Designing a minibinder against a PD(D/E)XK endonuclease domain-containing protein

The target is a PD(D/E)XK endonuclease domain-containing protein from Candidatus Nitrosopelagicus sp.

Target sequence: MSEKENSKQITGNAGLFYASYQLAKRGWNVLPTSRNSKGPDLFIYSQDGKKMYKIQVKALSKHNHINPGKMDSWLMNDIIIICTNVYSNPEIYIGKPKQFTVNKHGWIQKDSYTKFKDNWKIIK

Starting binder: GEEIMTVEEYYKLRRARFEAAGLGPEAEEMEEEIQAIIGELLEDNPDAIERMSAILELLIFPNQ

Co-folded model of the target and the binder:
Amino acid sequence: MSEKENSKQITGNAGLFYASYQLAKRGWNVLPTSRNSKGPDLFIYSQDGKKMYKIQVKALSKHNHINPGKMDSWLMNDIIIICTNVYSNPEIYIGKPKQFTVNKHGWIQKDSYTKFKDNWKIIK
Amino acid sequence: GEEIMTVEEYYKLRRARFEAAGLGPEAEEMEEEIQAIIGELLEDNPDAIERMSAILELLIFPNQ
Repeated sequence: MSEKENSKQITGNAGLFYASYQLAKRGWNVLPTSRNSKGPDLFIYSQDGKKMYKIQVKALSKHNHINPGKMDSWLMNDIIIICTNVYSNPEIYIGKPKQFTVNKHGWIQKDSYTKFKDNWKIIK
Repeated sequence: GEEIMTVEEYYKLRRARFEAAGLGPEAEEMEEEIQAIIGELLEDNPDAIERMSAILELLIFPNQ
């Protein structure tokens, strides 16, 4: 595995664990999936078991445009969490898959998702 | 760039563009992989991401 592939995995894990910590402290049971599985990165459920969410985490070392990736994977989730600056002061942006917009080349612009900062209210 | 569509709208338009060009799911997958690589390599350079995405489009749809 190349140094670049290892760096990508580390960044992804950093964002995944940071998002998991933030969810857990807000009272959610958090079940990570396999890193190589299709679909969600996390399944979460409430303490009474009545609510469950499928979540994809997009992690970045900086604050930049987001590639939503494969259509089937993106639309499979209930919630998208973007975690930026994972090696410094991580920031969280939360939206539903259909709330994100892209430019003509398919990139979620770095300034277009800032409105979702700390939008924890949609995870209830 | 102009941000005027949802992710879902983009997927539908992209599928239609590939079909109109006679390109199947293999070409769509390759484009997705190249876009992911562009994002990884240019993670601190949004202008470069935009430029490389524009070049990729011309390579895929050279006469459109």

All structures and outcomes here are predictions from a structural model and have not been verified by measurement.

The first trial mutates the binder from M to F at position 5, T to K at 6, E to P at 32 and D to Y at 44. In silico, this should lower affinity relative to the starting design, which remains the baseline. The variant has no reliable pose, so contacts cannot explain the loss, although proline may disturb the second helix.

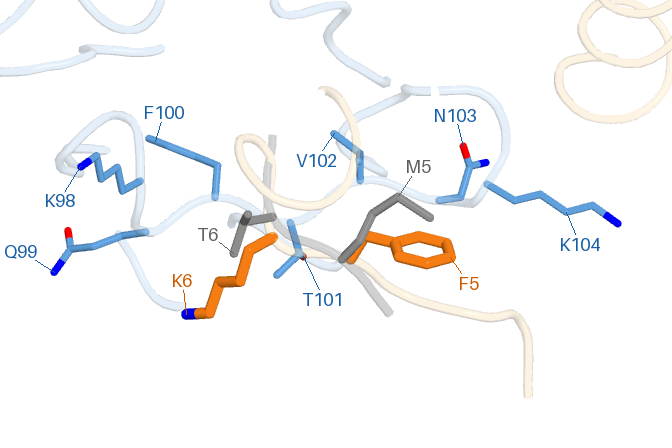
M to F at 5 and T to K at 6 near target residues K98 to K104, with old side chains gray, new ones orange and the target blue. Each close-up shows one of several predicted models, with close polar atoms joined by dashes; the discussion ignores those that don't recur across predictions.

Changing E to Y at position 40, N to D at 45 and E to N at 50 seems binding-neutral in the model. Y40 trades a salt bridge with target K8 for hydrogen bonds to the backbone of target K4 and E5, while N50 keeps a hydrogen bond to target N103. The baseline stands.

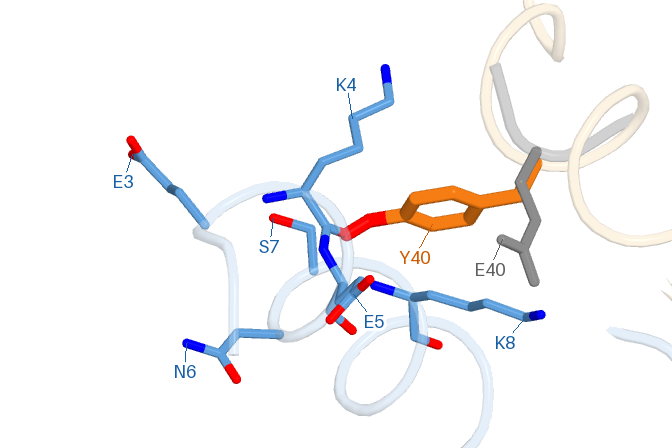
E to Y at 40 beside target residues E3 to K8.

The variant with R to G at position 15, I to K at 38 and E to I at 50 shows sharply reduced predicted binding and is dropped. Its placement is uncertain, but glycine may loosen the first helix, and isoleucine cannot hydrogen-bond through its side chain as E50 does.

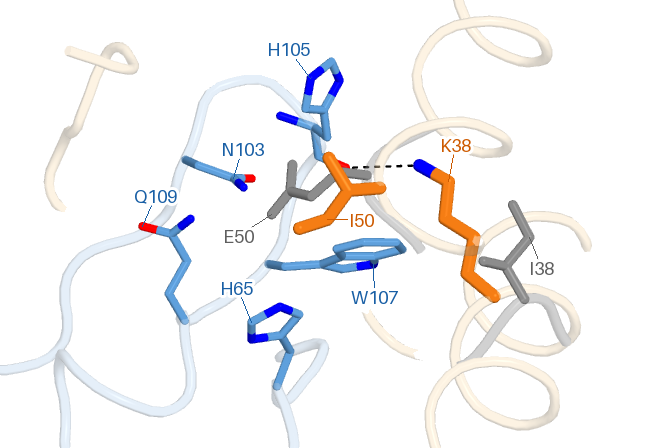
E to I at 50 and I to K at 38 with target H65, N103, H105 and W107.

The trial of M to P at position 5, V to I at 7 and Y to L at 11 is a large predicted regression, with no dependable pose. In the baseline, M5 and V7 pair backbone to backbone with target V102 and F100, and V7 sits among target P68, W74, F100 and I108. Proline lacks an amide hydrogen and isoleucine adds bulk, so either might upset this arrangement.

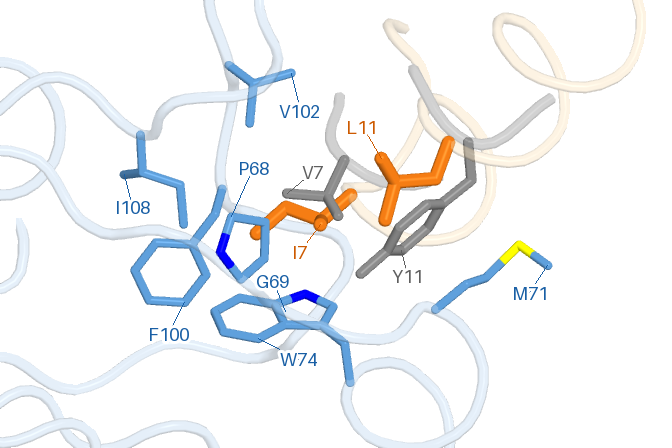
V to I at 7 and Y to L at 11, overlaid on the earlier pose, with target P68, G69, M71, W74 and F100.

Mutating E to K at position 3, E to D at 32, L to K at 41 and E to K at 43 leaves computed binding about the same. D32 gains a salt bridge with target K70, but K41 faces the like charge of target K4, and binder E40 loses its salt bridge. These effects may cancel, and none of the mutations is kept.

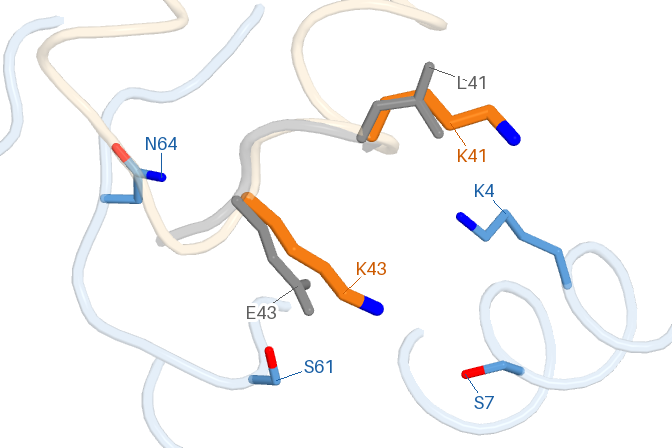
E to K at 43 and L to K at 41 with target K4, S61 and N64.

There is reason to expect that P to D at position 46 with I to M at 49 makes binding stronger. In the third helix, D46 still rests against target H65 and turns simple packing with target K110 into a salt bridge. M49 keeps contact with target H65 and W107 and also reaches N64. Either could account for the gain, and both enter the baseline.

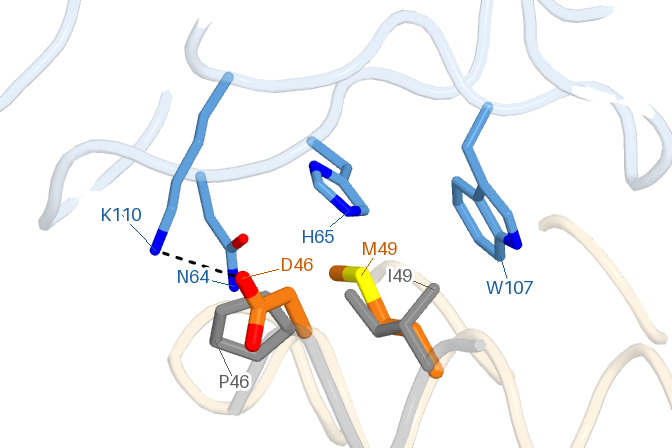
P to D at 46 and I to M at 49 with target N64, H65, W107 and K110.

In silico, M to S at position 5, Q to Y at 35 and L to D at 41 should lower affinity considerably, so the baseline holds. S5 preserves the backbone pairing, and D41 forms a salt bridge with target K4. Y35 still lies against target W107 but gives up glutamine's hydrogen bond to the backbone of target H105, a plausible cost.

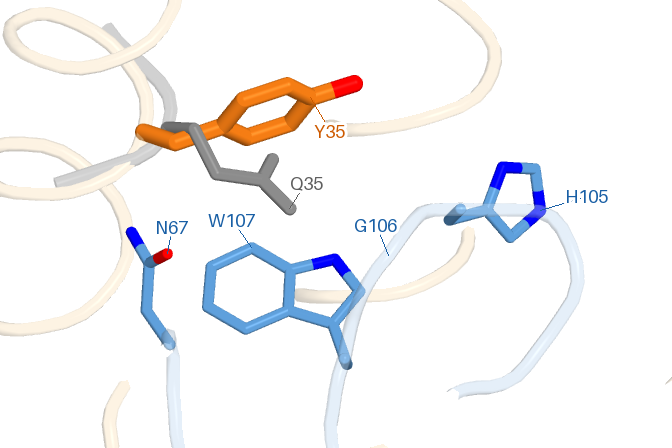
Q to Y at 35 with target N67, H105, G106 and W107.

The combination of E to D at position 32, A to I at 54 and E to L at 57 seems to hurt modelled binding and is set aside. The shorter D32 only grazes target K70, and L57 loses glutamate's hydrogen bond to target H105. I54 adds no firm contact in return.

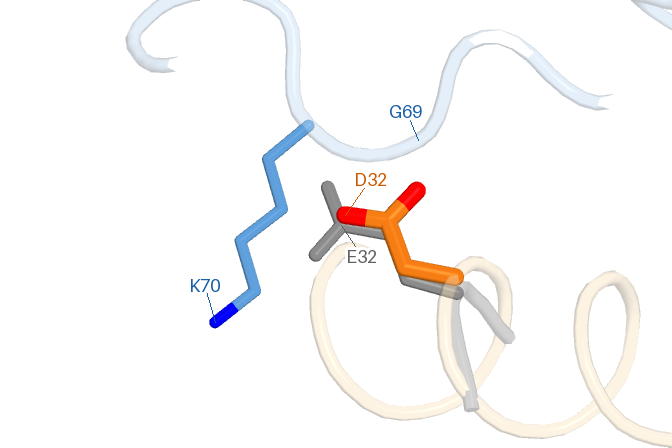
E to D at 32 with target G69 and K70.

The variant with G to L at position 1, G to P at 39 and E to Q at 50 shows reduced predicted binding and is not retained. P39 reaches target N64 and W107, but binder Q35 loses its bond to the target H105 backbone. Q50 bonds to target H105 instead of H65 and N103. Helix strain from proline or these displaced bonds may be responsible.

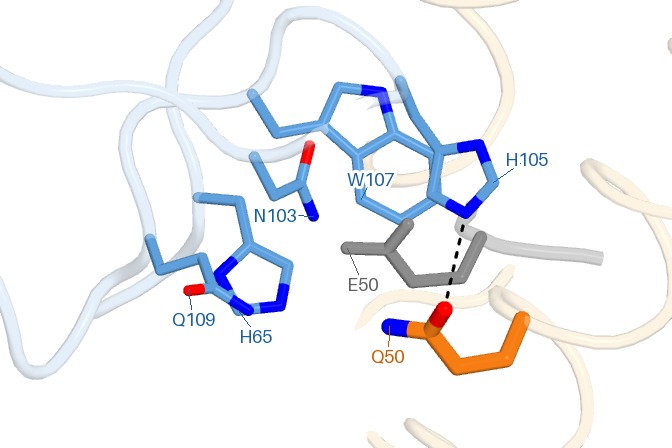
E to Q at 50 with target H65, N103, H105 and W107.

The trial of E to L at position 32, E to D at 40 and S to G at 53 is a predicted step back from the baseline. L32 lies against target G69 and K70, and D40 keeps the salt bridge with target K8. G53, however, loses serine's packing against target H105 and its hydrogen bond to W107, perhaps the greater loss.

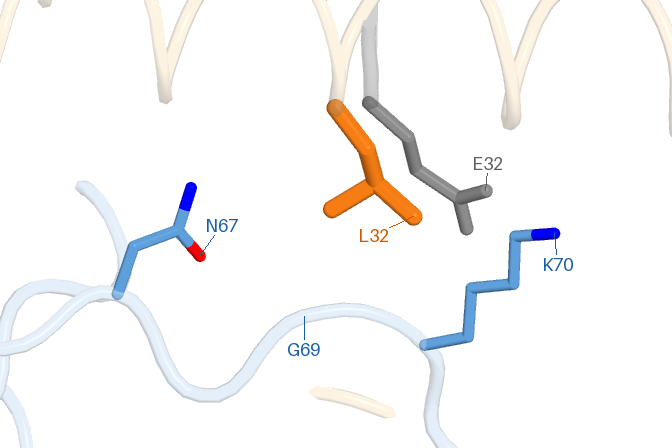
E to L at 32 with target N67, G69 and K70.

Mutating V to W at position 7, E to D at 40 and E to S at 50 makes computed binding much weaker, leaving the baseline in place. The tryptophan spreads toward target K70 and M71, losing contact with F100 and I108 along with the backbone pairing to F100, which suggests that it is too large. D40 loses the salt bridge, and S50 no longer bonds to target H65 or N103.

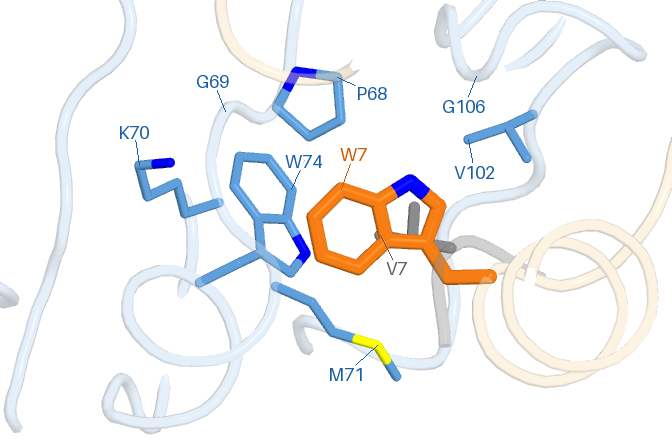
V to W at 7 with target P68, K70, M71, W74 and V102.

There is reason to expect that Y to F at position 10, L to K at 13 and E to D at 50 make binding stronger, and all are carried forward. F10 covers target V102, H105 and G106 just as tyrosine does, so the hydroxyl appears dispensable. K13 makes no lasting target contact. D50 keeps the bond to target N103 and settles against H105, while binder E57 loses its bond to that histidine. These shifts do not clearly explain the gain.

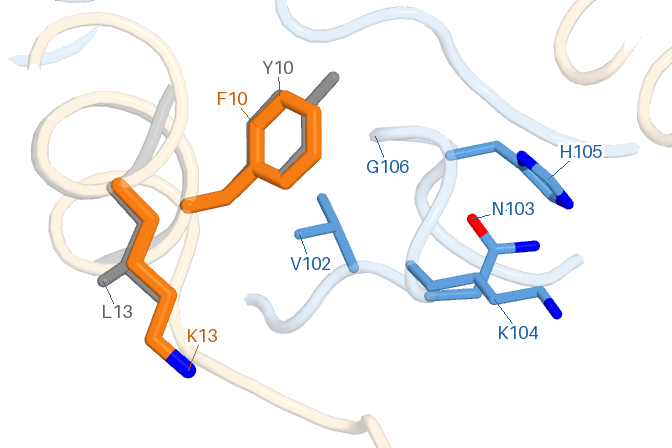
Y to F at 10 and L to K at 13, shown with target residues V102 to G106.

In silico, D to G at position 44 with S to A at 53 should lower affinity greatly, and neither is adopted. No trustworthy pose emerges. The mutations remove the groups that make a salt bridge with target K62 and a hydrogen bond to target W107.

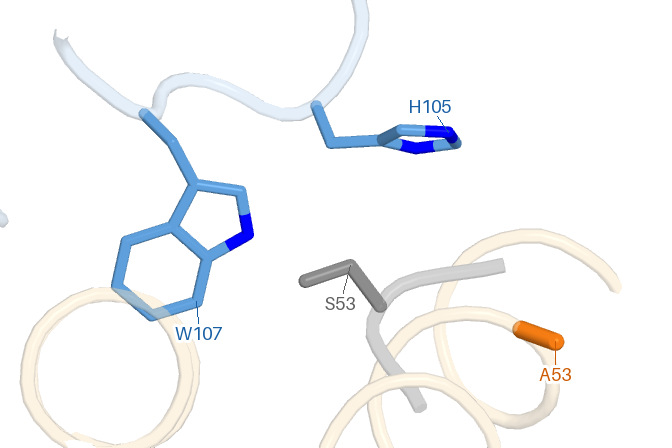
S to A at 53, overlaid on the earlier pose, with target H105 and W107.

Pairing I to L at position 4 with S to A at 53 seems to hurt modelled binding, so the baseline stays. L4 extends its contacts from target T101 to V102, N103 and Q109. A53 touches target H105 and W107 but cannot hydrogen-bond to the indole. Every variant lacking this serine fares worse, which suggests that its hydroxyl matters.

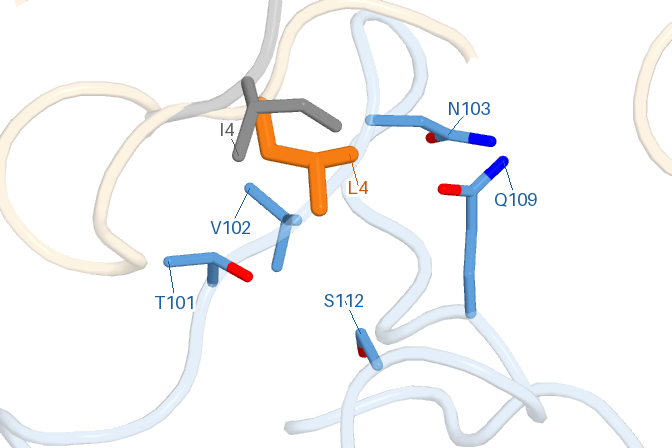
I to L at 4 with target T101, V102, N103 and Q109.

The variant with Y to M at position 11, L to E at 41 and D to G at 44 shows improved predicted binding and becomes the baseline. Flexible M11 gives up a hydrogen bond to the target G69 backbone but adds P68 and W74 to its packing against K70 and M71. E41 forms a salt bridge with target K4, although D41 does so too in a much poorer variant. G44 forfeits the salt bridge with target K62, which therefore appears nonessential.

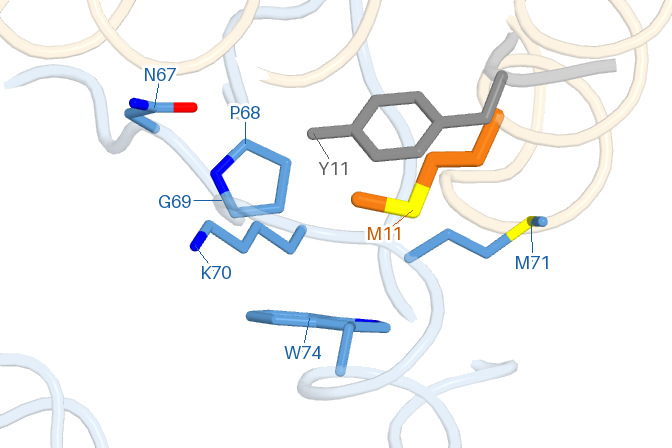
Y to M at 11 with target P68, G69, K70, M71 and W74.

The trial of E to D at position 2, Q to R at 35, A to V at 36 and G to Y at 39 is a predicted improvement, and all are kept. R35 preserves glutamine's contacts with target H105 and W107 and adds hydrogen bonds to N67 and the G106 backbone. Where glycine offers almost nothing, Y39 lies against target H65, I66, N67 and W107 and bonds to the H65 backbone. D2 loses a bond to target Q109 and V36 stays marginal, so R35 and Y39 are the likelier contributors.

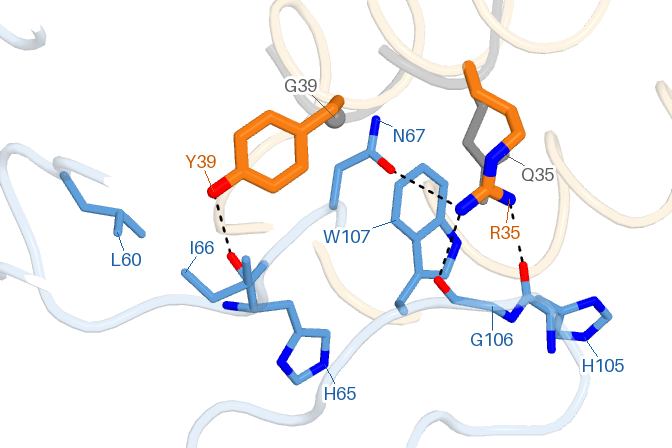
Q to R at 35 and G to Y at 39 with target H65, I66, N67, H105, G106 and W107.

This design is the best overall, with a confidently modelled interface and far stronger predicted binding than the starting binder.

Final binder: GDEIMTVEEFMKKRRARFEAAGLGPEAEEMEEEIRVIIYEELEGNDDAMDRMSAILELLIFPNQ

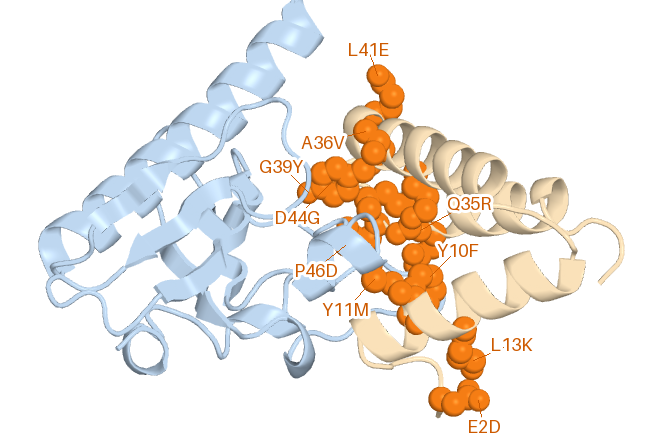
The final complex, with the target pale blue, the binder pale orange and side chains that differ from the start as orange spheres.

Because the mutations come in groups, preferences at single positions remain inferences. The predictions favor a binder whose backbone at positions 3, 5 and 7 pairs with target K104, V102 and F100. They favor a compact valine at 7, phenylalanine at 10 and methionine at 11 against the largely nonpolar patch formed by target P68, M71, W74 and V102.

Around target H105 and W107, they favor a long hydrogen-bond donor at binder position 35, tyrosine at 39, methionine at 49 and serine at 53. Position 50 does best with a side chain that bonds to target N103, as aspartate, glutamate and asparagine do. Acidic residues at 41 and 46 complement target K4 and K110, though a salt bridge alone does not ensure a predicted gain. The changes to avoid are extra bulk at 7, loss of the hydroxyl at 53, loss of hydrogen bonding at 35 or 50, and proline at 5 or within the second helix.